Side-chain swaps in a nanobody directed at a STAS domain protein

A loop tyrosine, close in sequence to an arginine and an aspartate, stands out at the site studied here on a STAS domain-containing protein from Gammaproteobacteria. The site also takes in helical surfaces rich in nonpolar side chains. The binder is a 123-residue nanobody. All structures are predictions, and every effect on binding is computed from the modelled interface rather than measured.

Target sequence: MSISSDLNNNALVIHIEEEFNFHCQAEFRQAYEEKIQSDTSGITIDFLRTRYIDSASLGMMLILREYVGKHCQAQENRIELVNCTRDVIEILRVTNFEKLFLLK

Starting nanobody: QVKLEESGGGSVQAGGSLRLSCAASGHISNNVVMGWFRQVPGKEREGVARILTAINFTWYADSVRDRFTISQDNAKNTVYLQMNSLKLEDTAIYYCTLIFLPRKRGDSPRTVWGQGTQVTVSS

The two are predicted to dock like this:
């Protein structure tokens, strides 16, 4: 359906949809750009509903990393990925993306 | 059926350079990872360099960082590994790889391996 996000106690959580692909670009960008503040100290991407990601969505995650490094207290190398399925984890591993994020 | 054709291996003195090429035959999507592994006989294969072709994102093993450069020519479905400042420990069989990322739920990544090309570095 749509990507949503919540900012509570300086921690941002972005909730991804069932398919995280190129069509999500505007919604994903808006979900963090609208809510990140200079004192935001934690960023989490929640893949609970996500069944599939592709190379375009991996590119969007790199853009988030760069944005976080420029705009807030959160460290770009400490963005958390939570509730990943085995299929999502496998994609992160074969692309070496698990070395750029904190897989929880 | 996709096949990988490697070229560019051979012998070189330490400090020299070689350029490996790997061309994928057939139609491939832009949703792939291409790269290189190497293997010294009797040891496990190790990743050398990878490129996520759709977004031109590269990764290098620490042992080759700053000496090796992976690049691509998407029009030719080809990747290149420029190997500079070669050392004796770079001697190995270099295998091109192509990993198809899944297009839908339930599918797994599928890896295609080249036949390997020998790189020999001598003093």
């Amino acid at each position: 359906m749509s990507i949503s996000s919540d900012l509570n106690n300086n921690a941002l959580v972005i909730h991804i949809e069932e398919e995280f692909n190129f069509h999500c670009q505007a919604e994903f960008r808006q979900a963090y750009e609208e809510k990140i503040q200079s004192d935001t100290s934690g960023i989490t991407i929640d893949f609970l509903r996500t069944r599939y990601i592709d190379s375009a969505s991996l590119g969007m995650m790199l853009i988030l990393r760069e944005y976080v490094g420029k705009h807030c207290q959160a460290q770009e190398n400490r963005i958390e990925l939570v509730n990943c399925t085995r299929d999502v984890i496998e994609i992160l591993r074969v692309t070496n993306f698990e070395k750029l994020f904190l897989l929880k | 059926q996709v096949k990988l054709e490697e070229s560019g291996g051979g012998s070189v003195q330490a400090g020299g350079s070689l350029r490996l090429s790997c061309a994928a035959s057939g139609h491939i999507s832009n949703n792939v990872v291409m790269g290189w592994f190497r293997q010294v006989p009797g040891k496990e294969r190790e990743g050398v360099a990878r490129i996520l072709t759709a977004i031109n994102f590269t990764w290098y093993a620490d042992s080759v960082r700053d000496r090796f450069t992976i690049s691509q020519d998407n029009a030719k479905n080809t990747v290149y590994l420029q190997m500079n400042s070669l050392k004796l420990e770079d001697t190995a069989i270099y295998y091109c790889t192509l990993i198809f990322l899944p297009r839908k739920r339930g599918d797994s990544p599928r890896t295609v391996w080249g036949q390997g090309t020998q790189v020999t570095v001598s003093s």

Numbering is sequential along each chain and follows no antibody scheme. Of the nanobody's three binding loops, CDR1 initially meets target Ser55 and Thr95, CDR2 covers the surface around target Leu62 and Phe97, and CDR3 reaches from target Tyr52 to Val94. Each variant is made from the running best and compared with it.

The first variant swaps binder isoleucine 55 to threonine in CDR2, and predicted binding is greatly improved. Ile55 rests on target Gly59, whereas Thr55 has no steady partner. The pose shifts: binder Phe57 leaves target Phe97 and Leu100 for Gly59 and Ile63, and binder Trp59 trades target Asn96 for Leu62. The smaller side chain may let these aromatic rings settle more favorably. This variant becomes the running best.

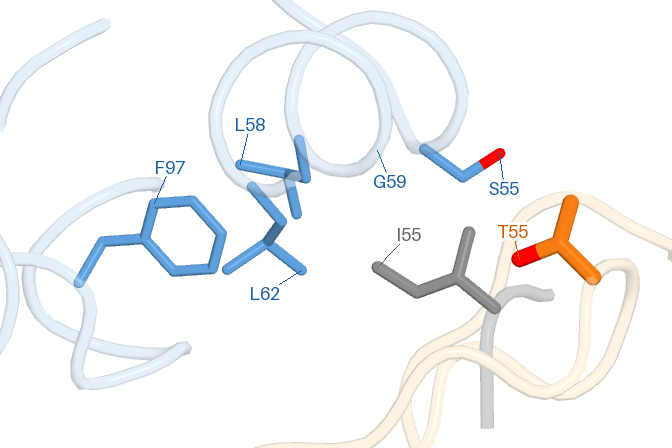
Binder isoleucine 55 (gray) to threonine (orange), with target residues including Gly59, Leu62 and Phe97 in blue. Throughout, dashed lines are the polar contacts of just the one model drawn; the text follows the consensus of the predictions, so the two can differ.

Swapping binder tryptophan 59 to leucine and arginine 105 to valine sharply reduces predicted binding. Leu59 still touches target Phe97 and Leu100 but loses Leu62 and the hydrogen bond to the Thr95 backbone, which its side chain cannot donate. Binder Arg50 also loses its hydrogen bonds to target Val94 and Asn96. Val105 stays against target Arg51, so the missing tryptophan is the likelier cause, though neither swap is isolated.

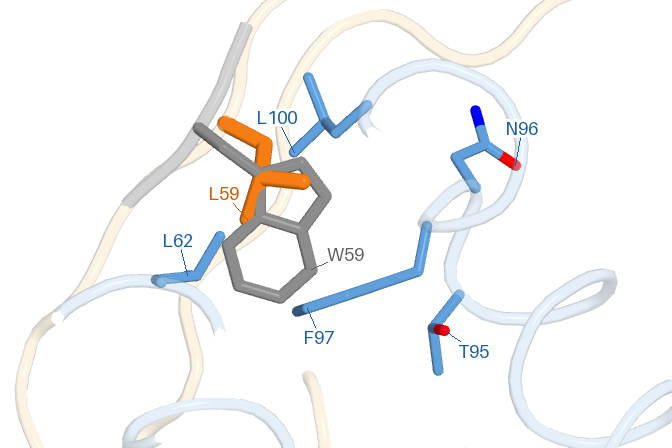
Binder tryptophan 59 to leucine, with target Leu62, Thr95, Phe97 and Leu100.

A variant with binder isoleucine 99 to valine in CDR3 scores below the running best. Ile99 spans target Val94 and Thr95, while valine, one carbon smaller, reaches only Val94. The extra reach appears useful against this helix.

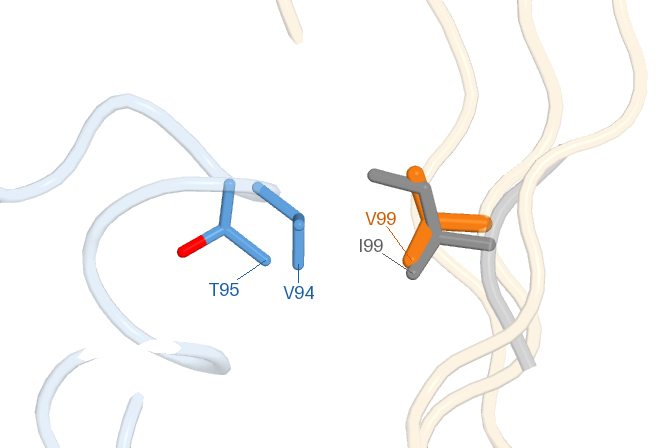
Binder isoleucine 99 to valine, beside target Val94 and Thr95.

Changing binder proline 109 to isoleucine in CDR3 leaves predicted binding essentially unchanged. Both nonpolar side chains lie against target Glu90, Ile91 and Val94, which suggests that the proline ring is not required. The running best keeps Pro109.

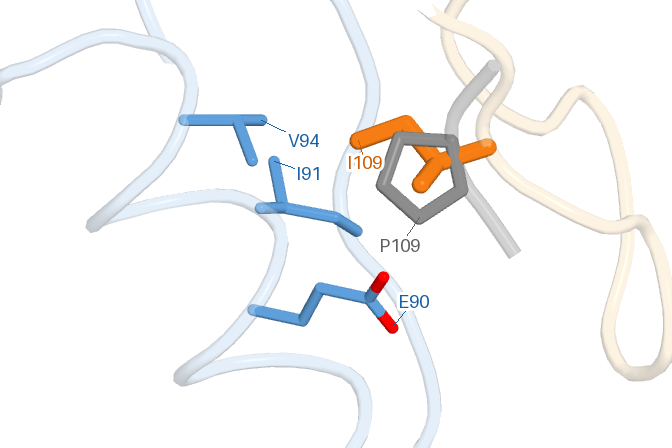
Binder proline 109 to isoleucine, with target Glu90, Ile91 and Val94.

The paired CDR3 swaps of leucine 101 to lysine and serine 108 to arginine are predicted to be severely damaging. Beforehand, binder Leu101 sits against target Asp54 and Ser55, and binder Ser108 grazes target Glu90. Although both swaps add positive charge near acidic residues, the variant cannot be placed reliably on the target, so no new contacts explain the result.

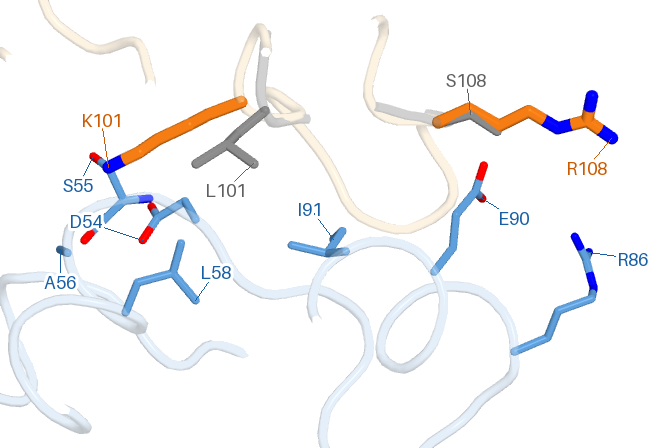
Binder leucine 101 to lysine and serine 108 to arginine, overlaid on the earlier pose near target Asp54, Ser55 and Glu90.

With binder asparagine 56 to glycine and arginine 105 to isoleucine, predicted binding is improved. In CDR3, Arg105 holds a positive charge close to target Arg51. Ile105 keeps that contact without the charge and adds target Glu18, Glu19 and Tyr52. Less repulsion and broader packing are plausible reasons. Position 56 in CDR2 has no stable target contact in either form, but an indirect contribution cannot be excluded. Both swaps are carried forward.

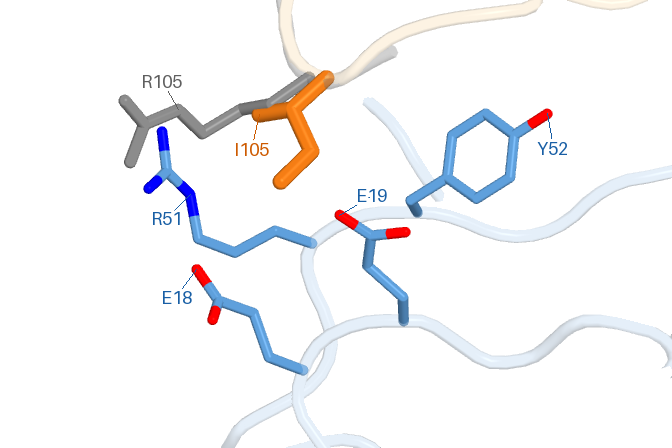
Binder arginine 105 to isoleucine, among target Glu18, Glu19, Arg51 and Tyr52.

In CDR1, swapping asparagine 31 to glutamate reduces predicted binding. Binder Asn31 hydrogen-bonds to both the backbone and side chain of target Ser55, and Glu31 keeps only the side-chain bond. The backbone of binder Asn30 also loses its bond to that serine. A short, neutral amide seems to fit this network better than a longer acid.

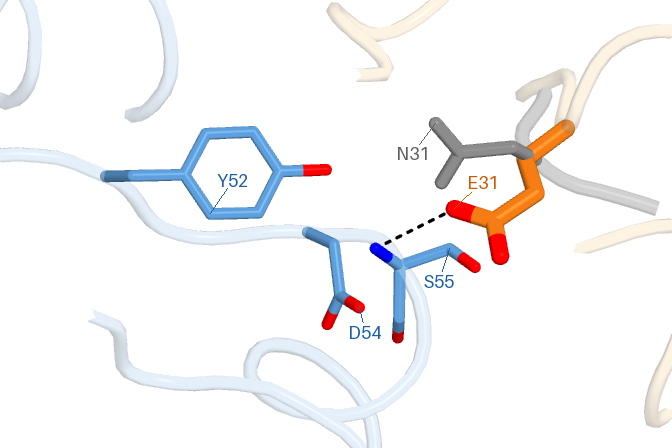
Binder asparagine 31 to glutamate, near target Tyr52, Asp54 and Ser55.

The CDR3 swap of lysine 104 to arginine is predicted to be tolerated, with no clear gain. Either residue only brushes target Tyr52, and the positive charge is conserved. Lys104 stays in the running best.

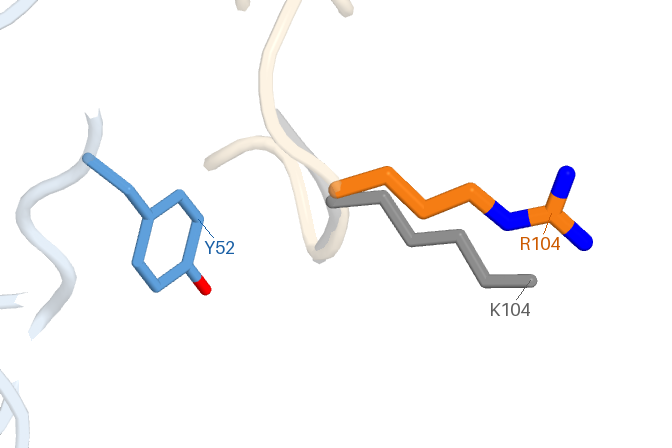
Binder lysine 104 to arginine, beside target Tyr52.

Predicted binding is reduced by changing binder phenylalanine 57 to tryptophan. Phe57 covers target Gly59, Leu62 and Ile63, while Trp57 retains only the last two. Glycine leaves a shallow hollow on a helix, and the smaller ring may fit it more closely.

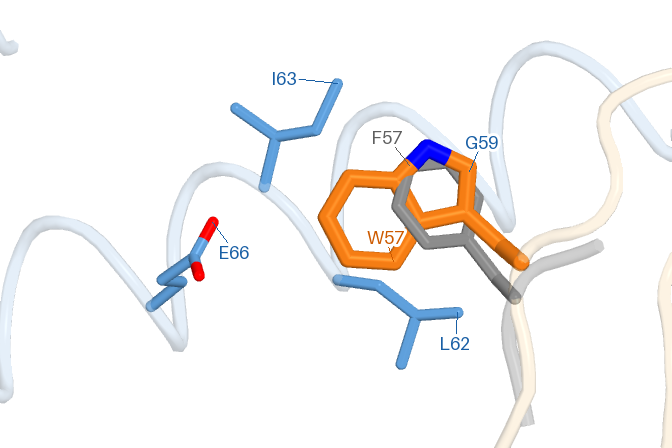
Binder phenylalanine 57 to tryptophan, with target Gly59, Leu62, Ile63 and Glu66.

Returning binder threonine 55 to isoleucine scores below the running best. Ile55 regains target Gly59, the pose shifts, and binder Phe57 moves from target Gly59 and Ile63 back to Phe97 and Leu100. This reversal supports the idea that Ile55 and Phe57 compete for one spot, so that gaining a contact can displace a more useful one.

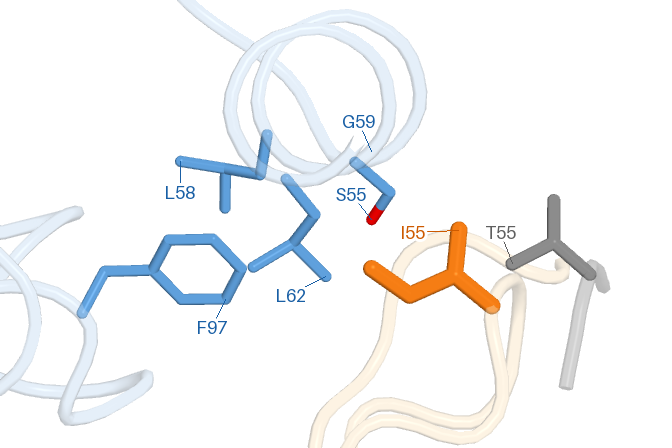
Binder threonine 55 to isoleucine, with target Leu58, Gly59, Leu62 and Phe97.

Combining binder isoleucine 99 to threonine with proline 109 to isoleucine greatly reduces predicted binding. The smaller, polar Thr99 loses target Thr95 and scarcely reaches Val94, while Ile109 preserves the contacts of proline. Because the swap at 109 is tolerated alone in an earlier variant, lost nonpolar packing at 99 is the probable cause.

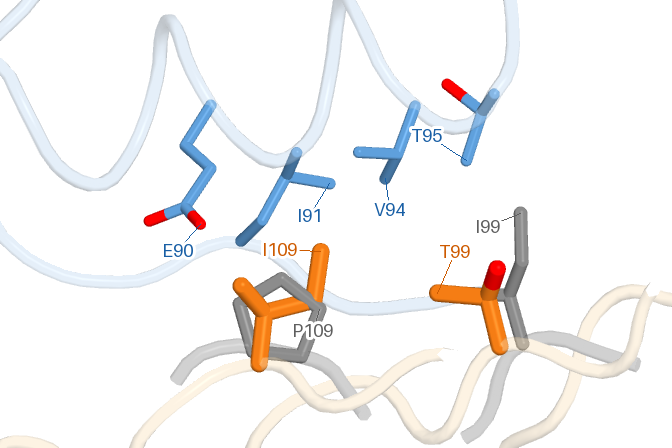
Binder isoleucine 99 to threonine and proline 109 to isoleucine, with target Glu90, Ile91, Val94 and Thr95.

Swapping binder valine 33 to serine in CDR1 is predicted to be highly damaging. Val33 lies against target Thr95, but Ser33 makes no lasting contact. Binder Arg50 now leans on Thr95 and gives up its hydrogen bonds to target Asn96 and the Val94 backbone. The valine may both fill space and keep this arginine in position.

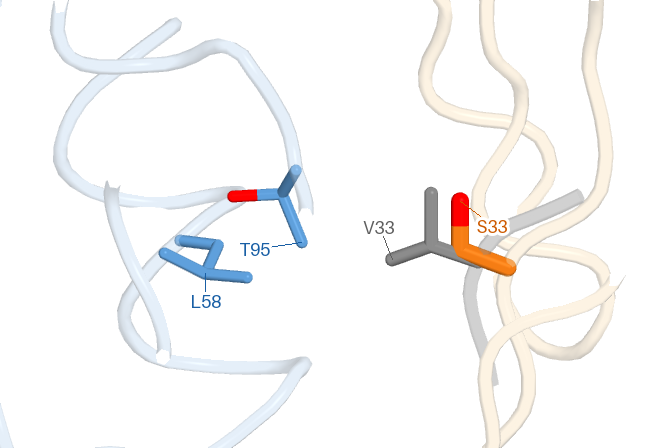
Binder valine 33 to serine, near target Leu58 and Thr95.

A variant carrying binder asparagine 31 to tyrosine scores far below the running best. The ring touches target Ser55 but replaces neither of the asparagine's hydrogen bonds, and the backbone bond from binder Asn30 is lost too. Bulk appears to be a poor substitute for polar pairing here.

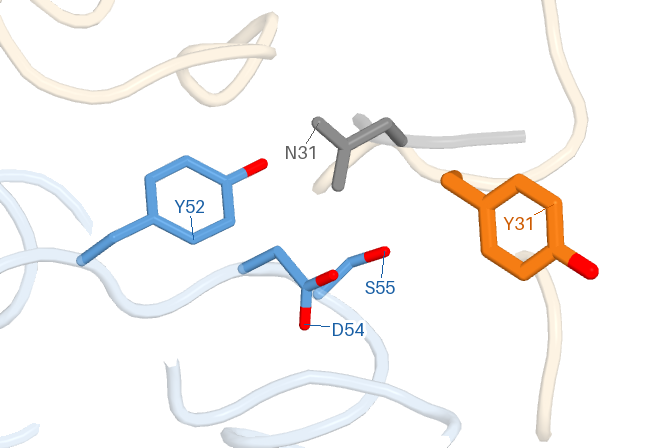
Binder asparagine 31 to tyrosine, near target Tyr52, Asp54 and Ser55.

When binder asparagine 31 to glutamate is paired with serine 108 to glycine, predicted binding is strongly reduced. Glu31 makes only glancing contact with target Ser55, without the former hydrogen bonds. Position 108 remains at the fringe of target Glu90. Glycine might add to the loss by loosening CDR3, but it is not tested alone.

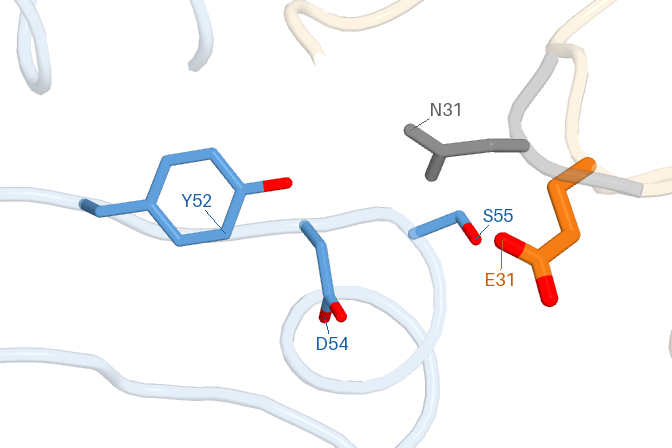
Binder asparagine 31 to glutamate, with target Tyr52, Asp54 and Ser55.

Changing binder proline 109 to tyrosine is predicted to be advantageous. Tyr109 meets the same target residues, Glu90, Ile91 and Val94, and binder Pro102 gains packing against target Tyr52. The broad ring may cover the helix more fully than proline or isoleucine, although the unchanged partners do not establish this. Tyr109 joins the running best.

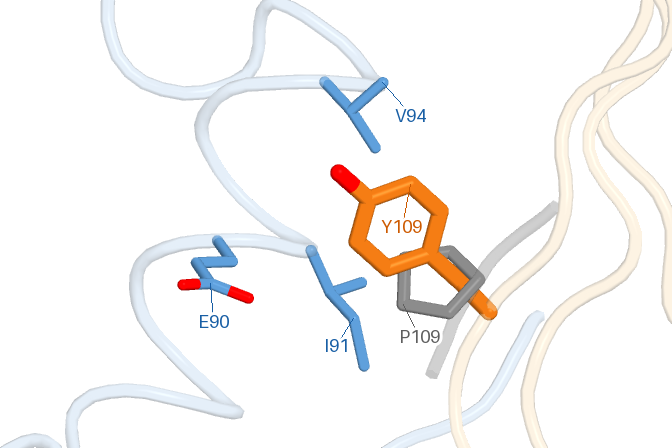
Binder proline 109 to tyrosine, with target Glu90, Ile91 and Val94.

Together, binder lysine 104 to arginine and tyrosine 109 to isoleucine reduce predicted binding. Position 104 still skims target Tyr52, and Ile109 keeps target Glu90, Ile91 and Val94, so the contacts do not explain the drop. The earlier tolerance of Arg104 points to loss of the aromatic ring.

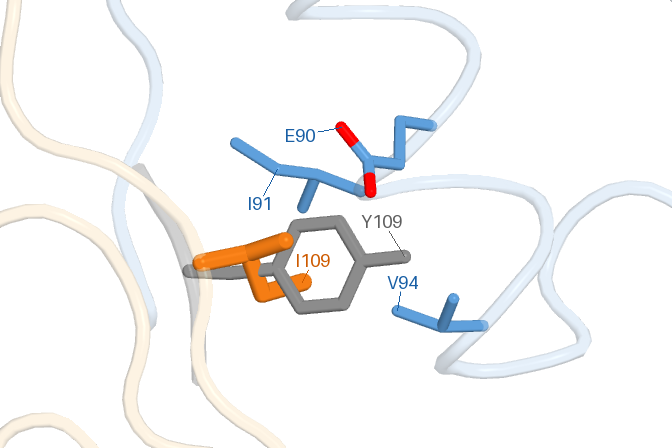
Binder tyrosine 109 to isoleucine, with target Glu90, Ile91 and Val94.

Binder asparagine 31 to glutamate, now in the presence of Tyr109, scores below the running best. Glu31 keeps both hydrogen bonds to target Ser55 this time, but its negative charge lies near target Asp54, and binder Asn30 again loses its backbone bond. Repulsion may contribute here, while disturbance of the neighboring backbone is common to the swaps at this position.

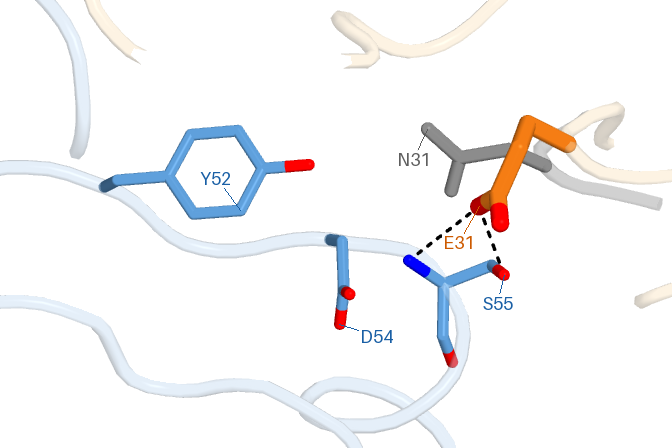
Binder asparagine 31 to glutamate, beside target Tyr52, Asp54 and Ser55.

Swapping binder threonine 55 to isoleucine along with lysine 104 to arginine is predicted to be very damaging. Ile55 reclaims target Gly59 in a shifted pose, and binder Phe57 exchanges target Ile63 for Phe97 and Leu100. Binder Val33 loses target Thr95, while Arg104 stays marginal to target Tyr52. The shift resembles that from Ile55 alone, though the reason for the larger loss is uncertain.

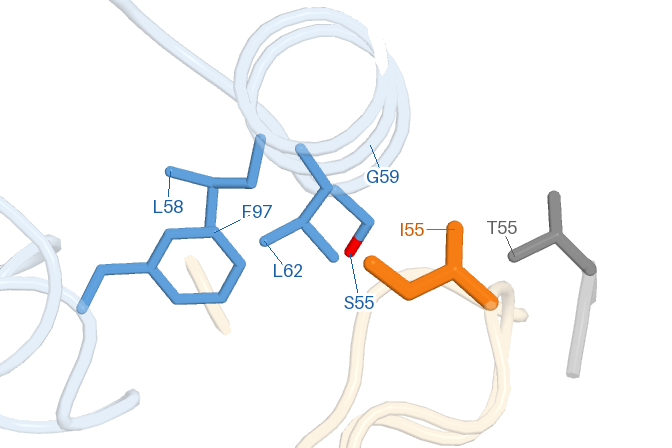
Binder threonine 55 to isoleucine, near target Leu58, Gly59, Leu62 and Phe97.

The combination of binder asparagine 31 to glutamate and lysine 104 to arginine scores far below the running best. Arg104 gains a backbone hydrogen bond to target Tyr52, but binder positions 30 and 31 lose their bonds to target Ser55. The new bond apparently cannot make up for that network.

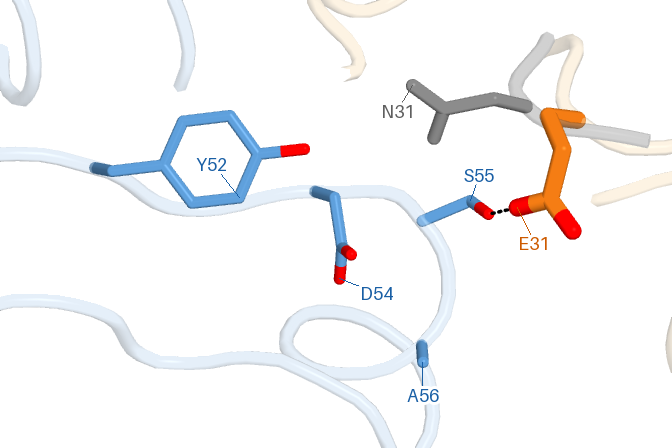
Binder asparagine 31 to glutamate, with target Tyr52, Asp54, Ser55 and Ala56.

The best design overall carries isoleucine 55 to threonine, asparagine 56 to glycine, arginine 105 to isoleucine and proline 109 to tyrosine. Its predicted binding is greatly improved over the start, and its interface is modelled with confidence.

Final nanobody: QVKLEESGGGSVQAGGSLRLSCAASGHISNNVVMGWFRQVPGKEREGVARILTATGFTWYADSVRDRFTISQDNAKNTVYLQMNSLKLEDTAIYYCTLIFLPRKIGDSYRTVWGQGTQVTVSS

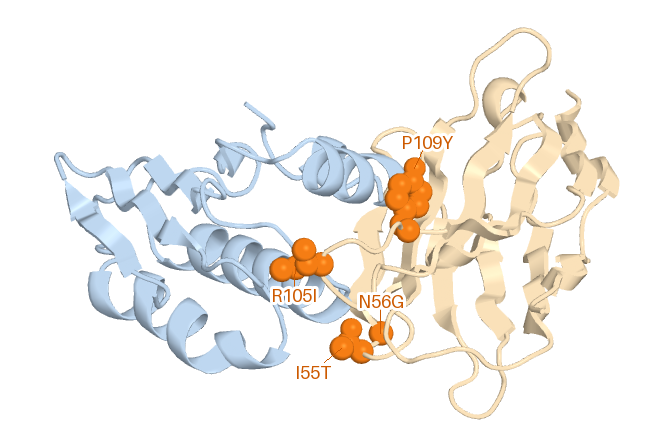
The final complex, with the target pale blue, the binder pale orange and side chains that differ from the start as orange spheres.

Against the target's helices, the predictions favor closely fitted nonpolar and aromatic side chains. Binder Phe57 covers target Gly59, Leu62 and Ile63, apparently given room by binder Thr55. Binder Trp59 bridges target Leu62, Phe97 and Leu100 and hydrogen-bonds to the Thr95 backbone. Binder Val33, Ile99 and Tyr109 cover the face from target Glu90 to Thr95. At the polar contacts, the favored design keeps the short amide of binder Asn31 on target Ser55, binder Arg50 bonded to target Val94 and Asn96, and the backbone of binder Pro102 bonded to target Tyr52. It also sets uncharged binder Leu101 and Ile105 beside target Asp54 and Arg51, respectively, with the gain from Ile105 seen only together with Gly56.

Binder position 104 accepts either lysine or arginine. The predictions argue against glutamate or tyrosine at binder position 31, serine at 33, smaller or polar residues at 99, isoleucine at 55 and tryptophan at 57. On the evidence of paired swaps only, they also disfavor leucine at 59 and added positive charges at 101 and 108.